# A nanobody against a DUF3293 domain-containing protein

The binder covers a patch of helices and loops on a DUF3293 domain-containing protein from Pseudomonadota. The patch mixes hydrophobic side chains with acidic and basic ones.

Target sequence: MTLKVGLFSSALANLHKTFHVECSVFTTAFNPFSCVVDDDINIARQALLKQDLLEQGLIFIEGIGRHPSGNWPGEPSLLVLGVPLKAAKNLGTRYEQNAVIWNGLDAVPQLMLLR

Starting nanobody: DVQLVESGGGLVQAGGSLRLSCAASGFTFSDHIMYWGRQAPGKGREWVSGISRKPGVTAYASSVKGRFTISRDNAKNTLYLQMNNLKPEDTALYYCVKNRFTPDSPRLRGRDAYYWGQGTQVTVSS

Backbone model:
Amino acid sequence: MTLKVGLFSSALANLHKTFHVECSVFTTAFNPFSCVVDDDINIARQALLKQDLLEQGLIFIEGIGRHPSGNWPGEPSLLVLGVPLKAAKNLGTRYEQNAVIWNGLDAVPQLMLLR
Amino acid sequence: DVQLVESGGGLVQAGGSLRLSCAASGFTFSDHIMYWGRQAPGKGREWVSGISRKPGVTAYASSVKGRFTISRDNAKNTLYLQMNNLKPEDTALYYCVKNRFTPDSPRLRGRDAYYWGQGTQVTVSS
Repeated sequence: MTLKVGLFSSALANLHKTFHVECSVFTTAFNPFSCVVDDDINIARQALLKQDLLEQGLIFIEGIGRHPSGNWPGEPSLLVLGVPLKAAKNLGTRYEQNAVIWNGLDAVPQLMLLR
Repeated sequence: DVQLVESGGGLVQAGGSLRLSCAASGFTFSDHIMYWGRQAPGKGREWVSGISRKPGVTAYASSVKGRFTISRDNAKNTLYLQMNNLKPEDTALYYCVKNRFTPDSPRLRGRDAYYWGQGTQVTVSS
């Protein structure tokens, strides 16, 4: 499925229903503050994020984040299920991200700026 | 100035243990994700372990998981790596790593995005 900011996603709504959640966050630990770093460090950061989610008992689905107008390559990212907005912002800030994509009950992805 | 000084390396028999330390200064240690990396002879750098600012979250490369334990003491500005059941393939220069970037940093890339210590040598004999 493809999530587009501001556009309803029936696939996302069905995913939320299937997993019995009302919200989700799409985020990553790659390239903190949009600084391109070495792949081995990005892999280490993503491993920390995954372990963090596992310790919280959160389910996540792997995906790719792309910027429609940038020249950034796609970034390995995680769709984390059942994360309320406040927790989603805290998670993105913890891994030094500028933004997260948060999905509420209406299944319309929202870009949430963290700084 | 940021300084990262590793110690605790040495020569050890296979199956043995070592504990590495990294003394950090020049920054607020508790505010940063910290990492251990290594470089074996004739090979590129690889990450070994990472630890979040919240000491309860750690991650390990598959080659060391279950044998190595990363920890930190924020009161002492020190990062640790406990290495158990050492194998000859663990022979490497080990160094601690701290990010250089901030929200207001210049646009840093690659190796320039990190501070690296000078390393401590670990040699595991068979």

On the target, a loop from P32 to D38 leads into a helix bearing I41, A44, R45, A47 and L48, while R94, Y95, E96 and R115 lie nearby. Numbering is sequential along each chain and follows no antibody scheme. All structures and binding effects here are computed, not measured.

## CDR2 and CDR3 across the helices and loops

The first candidate changes A to G at position 59, N to G at position 99 and R to Y at position 111: predicted binding deteriorates sharply versus the starting design. Binder A59 rests on target A47 and L48, while N99 and R111 only graze target E96 and D38, respectively. The variant cannot be placed reliably, so the cause is unclear, and the start remains the running best.

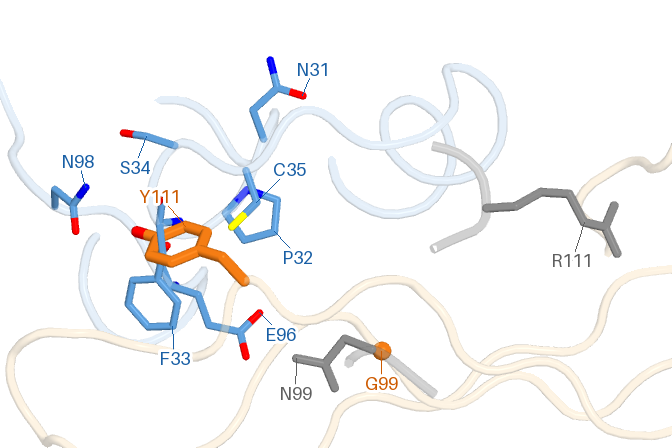
R to Y at position 111 and N to G at position 99, overlaid on the earlier pose, with old side chains gray, new ones orange and target residues, including P32 to C35 and E96, blue. Dashes in these pictures mark polar contacts in a single prediction; the text goes by what most predictions agree on, which may be fewer bonds.

Relative to the running best, F to V at position 101 makes the nanobody a better predicted binder. In CDR3, the ring lies against target P32, F33, C35 and V37. Valine keeps only F33 and C35, and the binder's framework R45 gains a salt bridge to target D40. A smaller hydrophobic group may let the whole binder settle more favorably. V101 is carried forward.

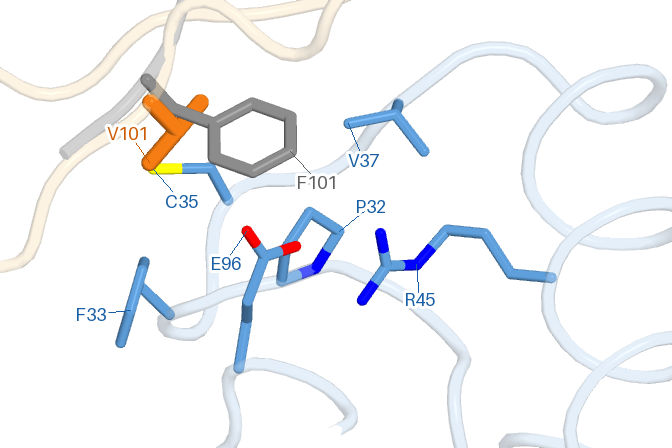
F to V at position 101, beside target P32, F33, C35 and V37.

It would seem that I to L at position 51, A to M at position 59 and Y to S at position 114 together leave predicted affinity far lower. Binder I51 skims target L48, A59 sits on the same helix, and Y114 covers target V37 and I41. No dependable pose emerges. Methionine may crowd the helix and serine gives up an aromatic surface, but neither effect is isolated. The set is dropped.

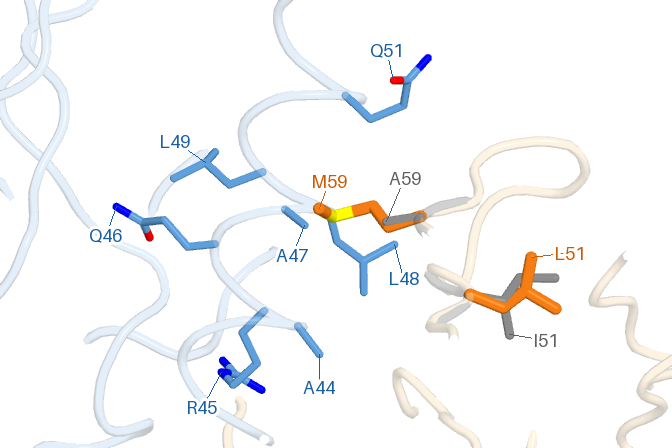
A to M at position 59 and I to L at position 51, overlaid on the earlier pose near target A47, L48 and Q51.

Next comes R to L at position 53: predicted binding improves over the running best. This CDR2 arginine hardly reaches target T93 and R94, whereas leucine packs against R94. Leucine plausibly suits the hydrocarbon stem of that side chain while removing a nearby like charge. L53 is kept, although the salt bridge from binder R45 to target D40 and a backbone hydrogen bond from binder P103 to target R115 are lost.

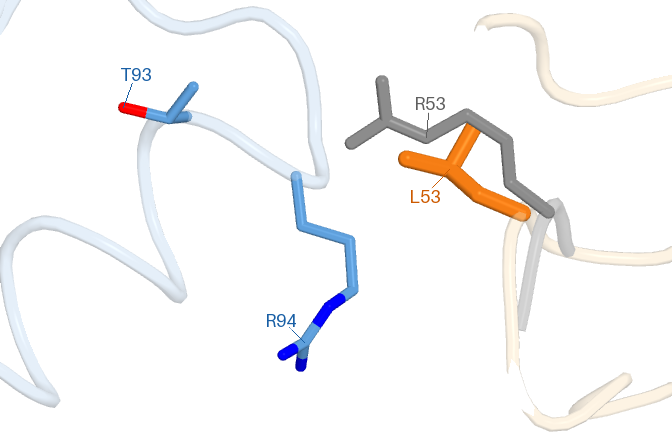
R to L at position 53, beside target T93 and R94.

Relative to the running best, T to S at position 102 gives a roughly equivalent predicted binder. Both residues only brush target F33, so the methyl group appears to matter little. Binder S52 gains a hydrogen bond to target Y95 without evident benefit, and T102 stays.

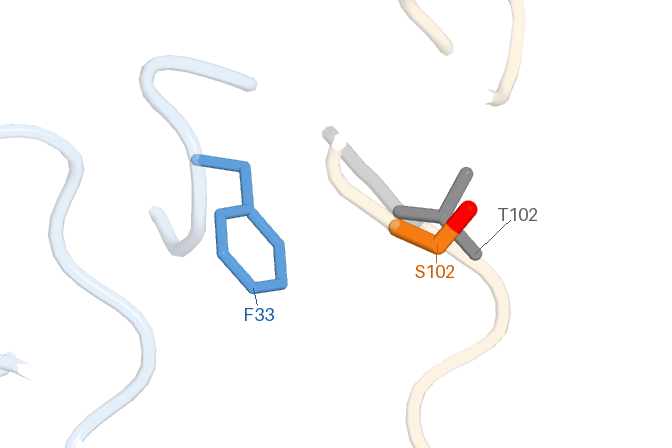
T to S at position 102, beside target F33.

Combining G to Y at position 50, L to A at position 53 and R to Y at position 109 appears to leave modelled affinity much lower. Binder G50 and R109 lightly touch target L48 and V36, respectively, and L53 leans on target R94. The variant's placement is uncertain. A ring may not fit where glycine sits, and alanine may fall short of R94, but these are guesses. None is kept.

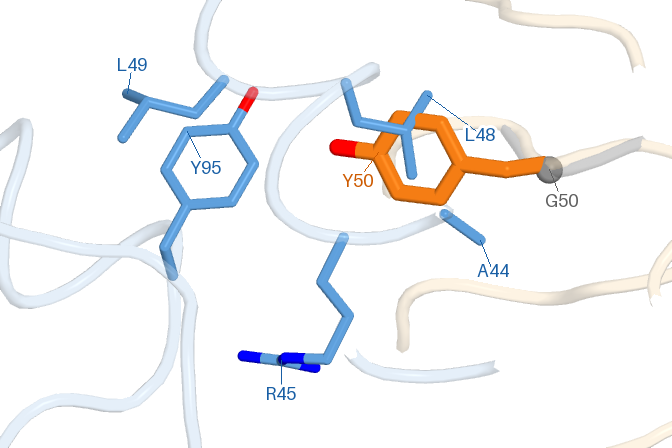
G to Y at position 50, overlaid on the earlier pose near target A44, R45, L48 and Y95.

## The edges of the interface

Now take S to N at position 105: predicted binding deteriorates versus the running best. Serine makes glancing contact with target C35, and asparagine has no consistent partner on the target. So small a difference does not readily explain the loss. S105 stays.

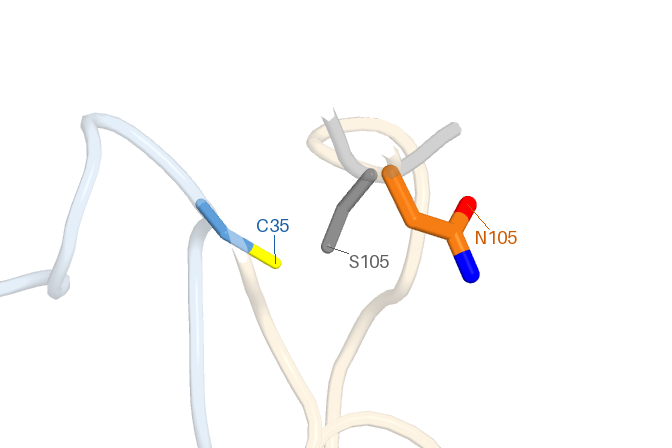
S to N at position 105, near target C35.

Relative to the running best, L to I at position 53, S to N at position 105 and R to S at position 109 yield about the same predicted binding. Isoleucine preserves the packing on target R94, and N105 again finds no steady contact. Binder S109 skims target C35 as well as the V36 that arginine grazes. Since N105 alone is unfavorable, one or both of the other mutations may compensate. The running best is unchanged.

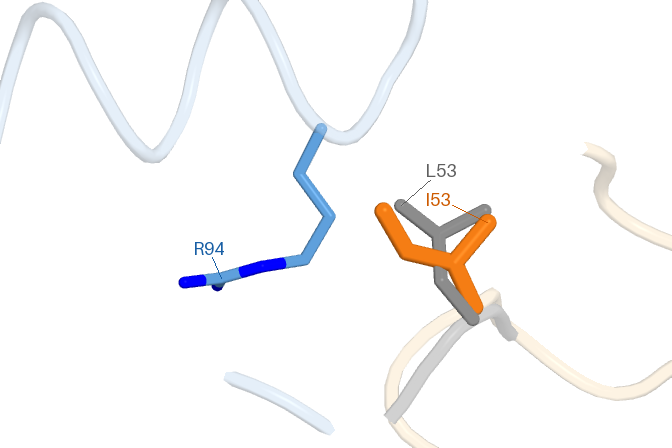
L to I at position 53, beside target R94.

It would seem that T to Y at position 58 leaves predicted affinity far lower. Threonine has only marginal contact with target L48 and Q51, but it lies between binder V57 and A59, which both rest on that helix. A large ring might disturb this stretch of CDR2, though there is no trustworthy pose to confirm it. T58 stays.

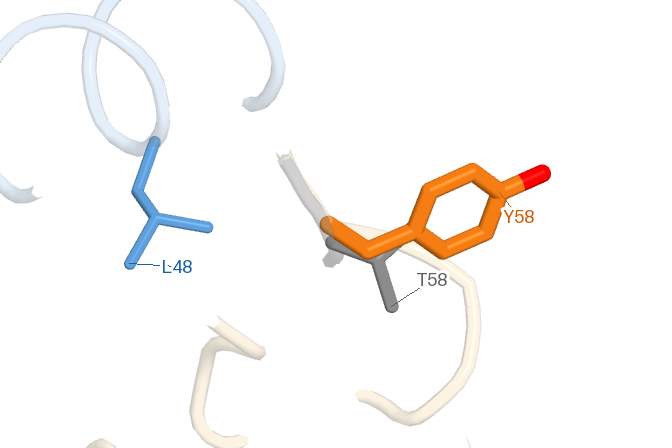
T to Y at position 58, near target L48.

## The target loop and the R94 patch

This candidate changes P to T at position 103, S to V at position 105 and L to F at position 108: computed binding falls steeply versus the running best. Binder P103 nestles against target F33 and R115, S105 brushes target C35, and L108 brushes C35 and V36. The variant finds no convincing placement. Losing proline's rigidity could reshape CDR3, but the mutations cannot be judged separately, and all are discarded.

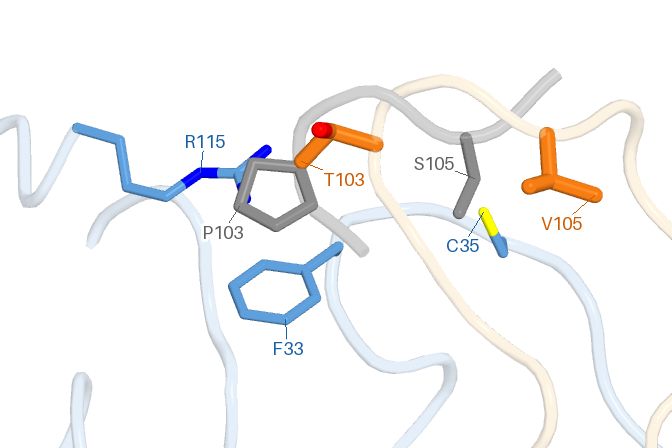
P to T at position 103 and S to V at position 105, near target F33, C35 and R115.

Relative to the running best, L to F at position 53 makes a much poorer predicted binder. Both side chains pack against target R94, so the contacts alone do not explain the drop. With leucine favored and isoleucine tolerated in combination, the site probably prefers a medium aliphatic shape to a rigid ring. L53 stays.

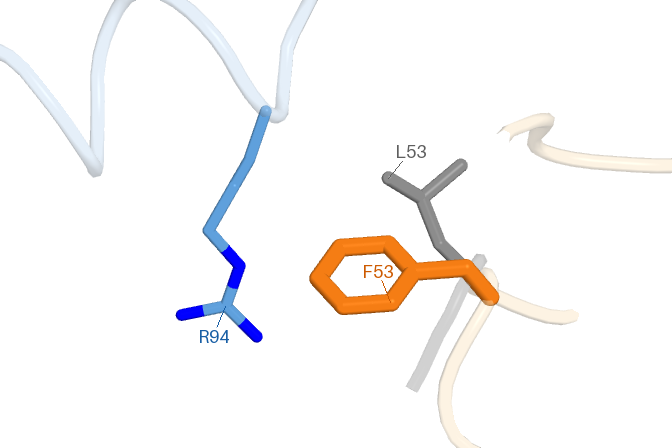
L to F at position 53, beside target R94.

Together, P to G at position 103, G to L at position 110 and Y to N at position 114 appear to lower expected affinity. Binder G103 makes a backbone hydrogen bond to target R115 but lacks proline's packing on F33 and R115. Position 110 trades a backbone-to-backbone hydrogen bond with target V36 for packing on it. Binder N114 merely grazes target D38 and I41, where tyrosine covers V37 and I41. The combined losses may outweigh the gains, and the set is dropped.

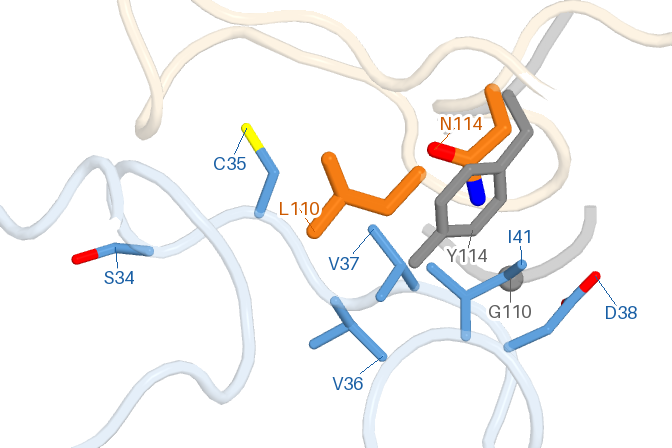
G to L at position 110 and Y to N at position 114, with the old binder overlaid on the new pose near target V36, V37, D38 and I41.

## Around target I41, R45 and E96

Consider N to D at position 99: predicted binding deteriorates versus the running best. In the current design, binder N99 lies against target P32 and hydrogen bonds to E96. Aspartate forms a salt bridge with target R45 but brings its negative charge close to E96. That repulsion may cost more than the bridge returns, even with new packing by binder A113 on target V37 and binder Y114 on target D38. N99 stays.

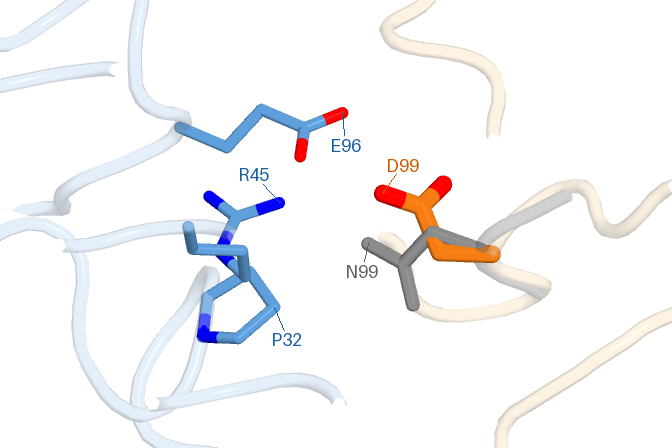
N to D at position 99, among target P32, R45 and E96.

Relative to the running best, Y to L at position 35 makes a better predicted binder. This CDR1 tyrosine contacts target A44 and R45 and hydrogen bonds to the latter. Leucine gives up that bond and sits on target I41 and A44, suggesting that a good nonpolar fit can repay a lost polar contact. L35 is carried forward.

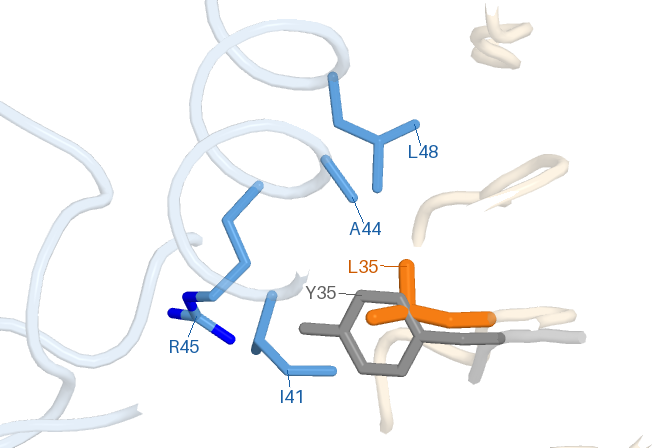
Y to L at position 35, beside target I41, A44, R45 and L48.

It would seem that L to Y at position 35, S to G at position 52 and N to L at position 99 leave predicted affinity higher. The restored tyrosine lies on target I41, A44 and R45 and regains its hydrogen bond. Binder G52 still skims target L48 but loses serine's faint contacts with R94 and Y95. Binder L99 keeps target P32 and exchanges E96 for I41 and R45, perhaps forming a hydrophobic bridge between loop and helix.

Elsewhere, binder W47 gains a backbone hydrogen bond to target D40, and binder Y114 bonds to both the backbone and side chain of target D38. Binder W47 and V57 lose their packing on target I43 and Q51, respectively, and G110 loses its bond to target V36. Tyrosine ranks below leucine in the earlier background, so its value may depend on its neighbors, but no single mutation can take the credit. All three are kept.

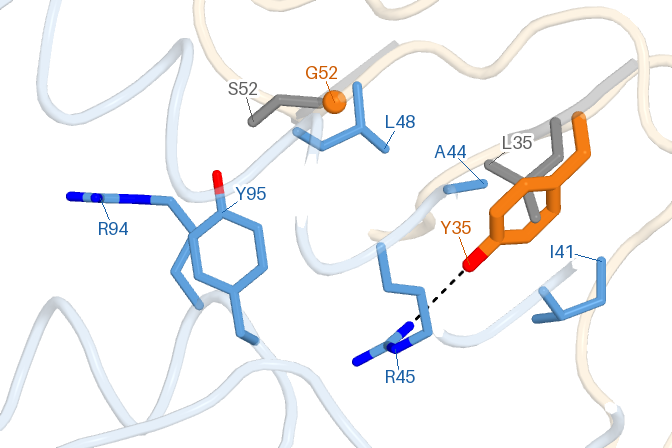
L to Y at position 35 and S to G at position 52, near target I41, A44, R45, L48, R94 and Y95.

## The interface as a whole

This last candidate is the overall best, with a confidently modelled interface and far better predicted binding than the start. It differs from the start in having G52, L53, L99 and V101.

Final nanobody: DVQLVESGGGLVQAGGSLRLSCAASGFTFSDHIMYWGRQAPGKGREWVSGIGLKPGVTAYASSVKGRFTISRDNAKNTLYLQMNNLKPEDTALYYCVKLRVTPDSPRLRGRDAYYWGQGTQVTVSS

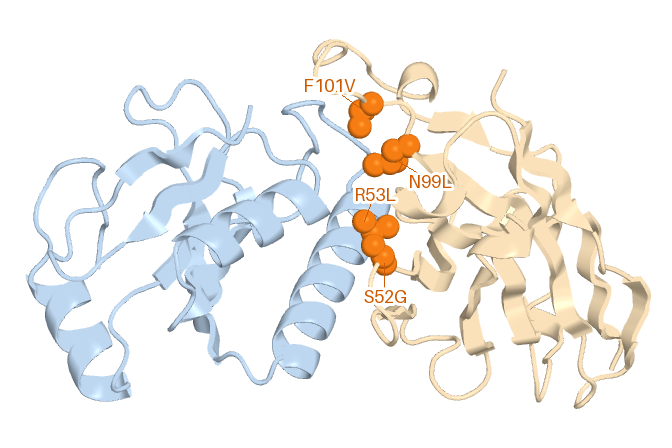
The whole final complex, with the target pale blue, the binder pale orange and side chains that differ from the start as orange spheres.

The predictions favor moderately sized aliphatic side chains on the binder: valine at 101 against target P32 and C35, leucine at 53 against target R94 and, alongside Y35 and G52, leucine at 99 between loop and helix. Position 35 suits leucine or tyrosine, depending on context. In the favored design, binder W47, V57 and A59 line the target helix, I33 meets target Y95, and P103 meets target F33 and R115. Polar groups address the target's acids: binder R45 pairs with D38 and D40, binder K54 with D52 despite the nearby target R94, and binder Y114 hydrogen bonds to D38.

The predictions disfavor phenylalanine at binder positions 53 and 101, tyrosine at 58, asparagine at 105, and a negative charge at 99 beside target E96. Replacing A59, P103 or Y114 also looks risky, although that evidence comes only from combined mutations.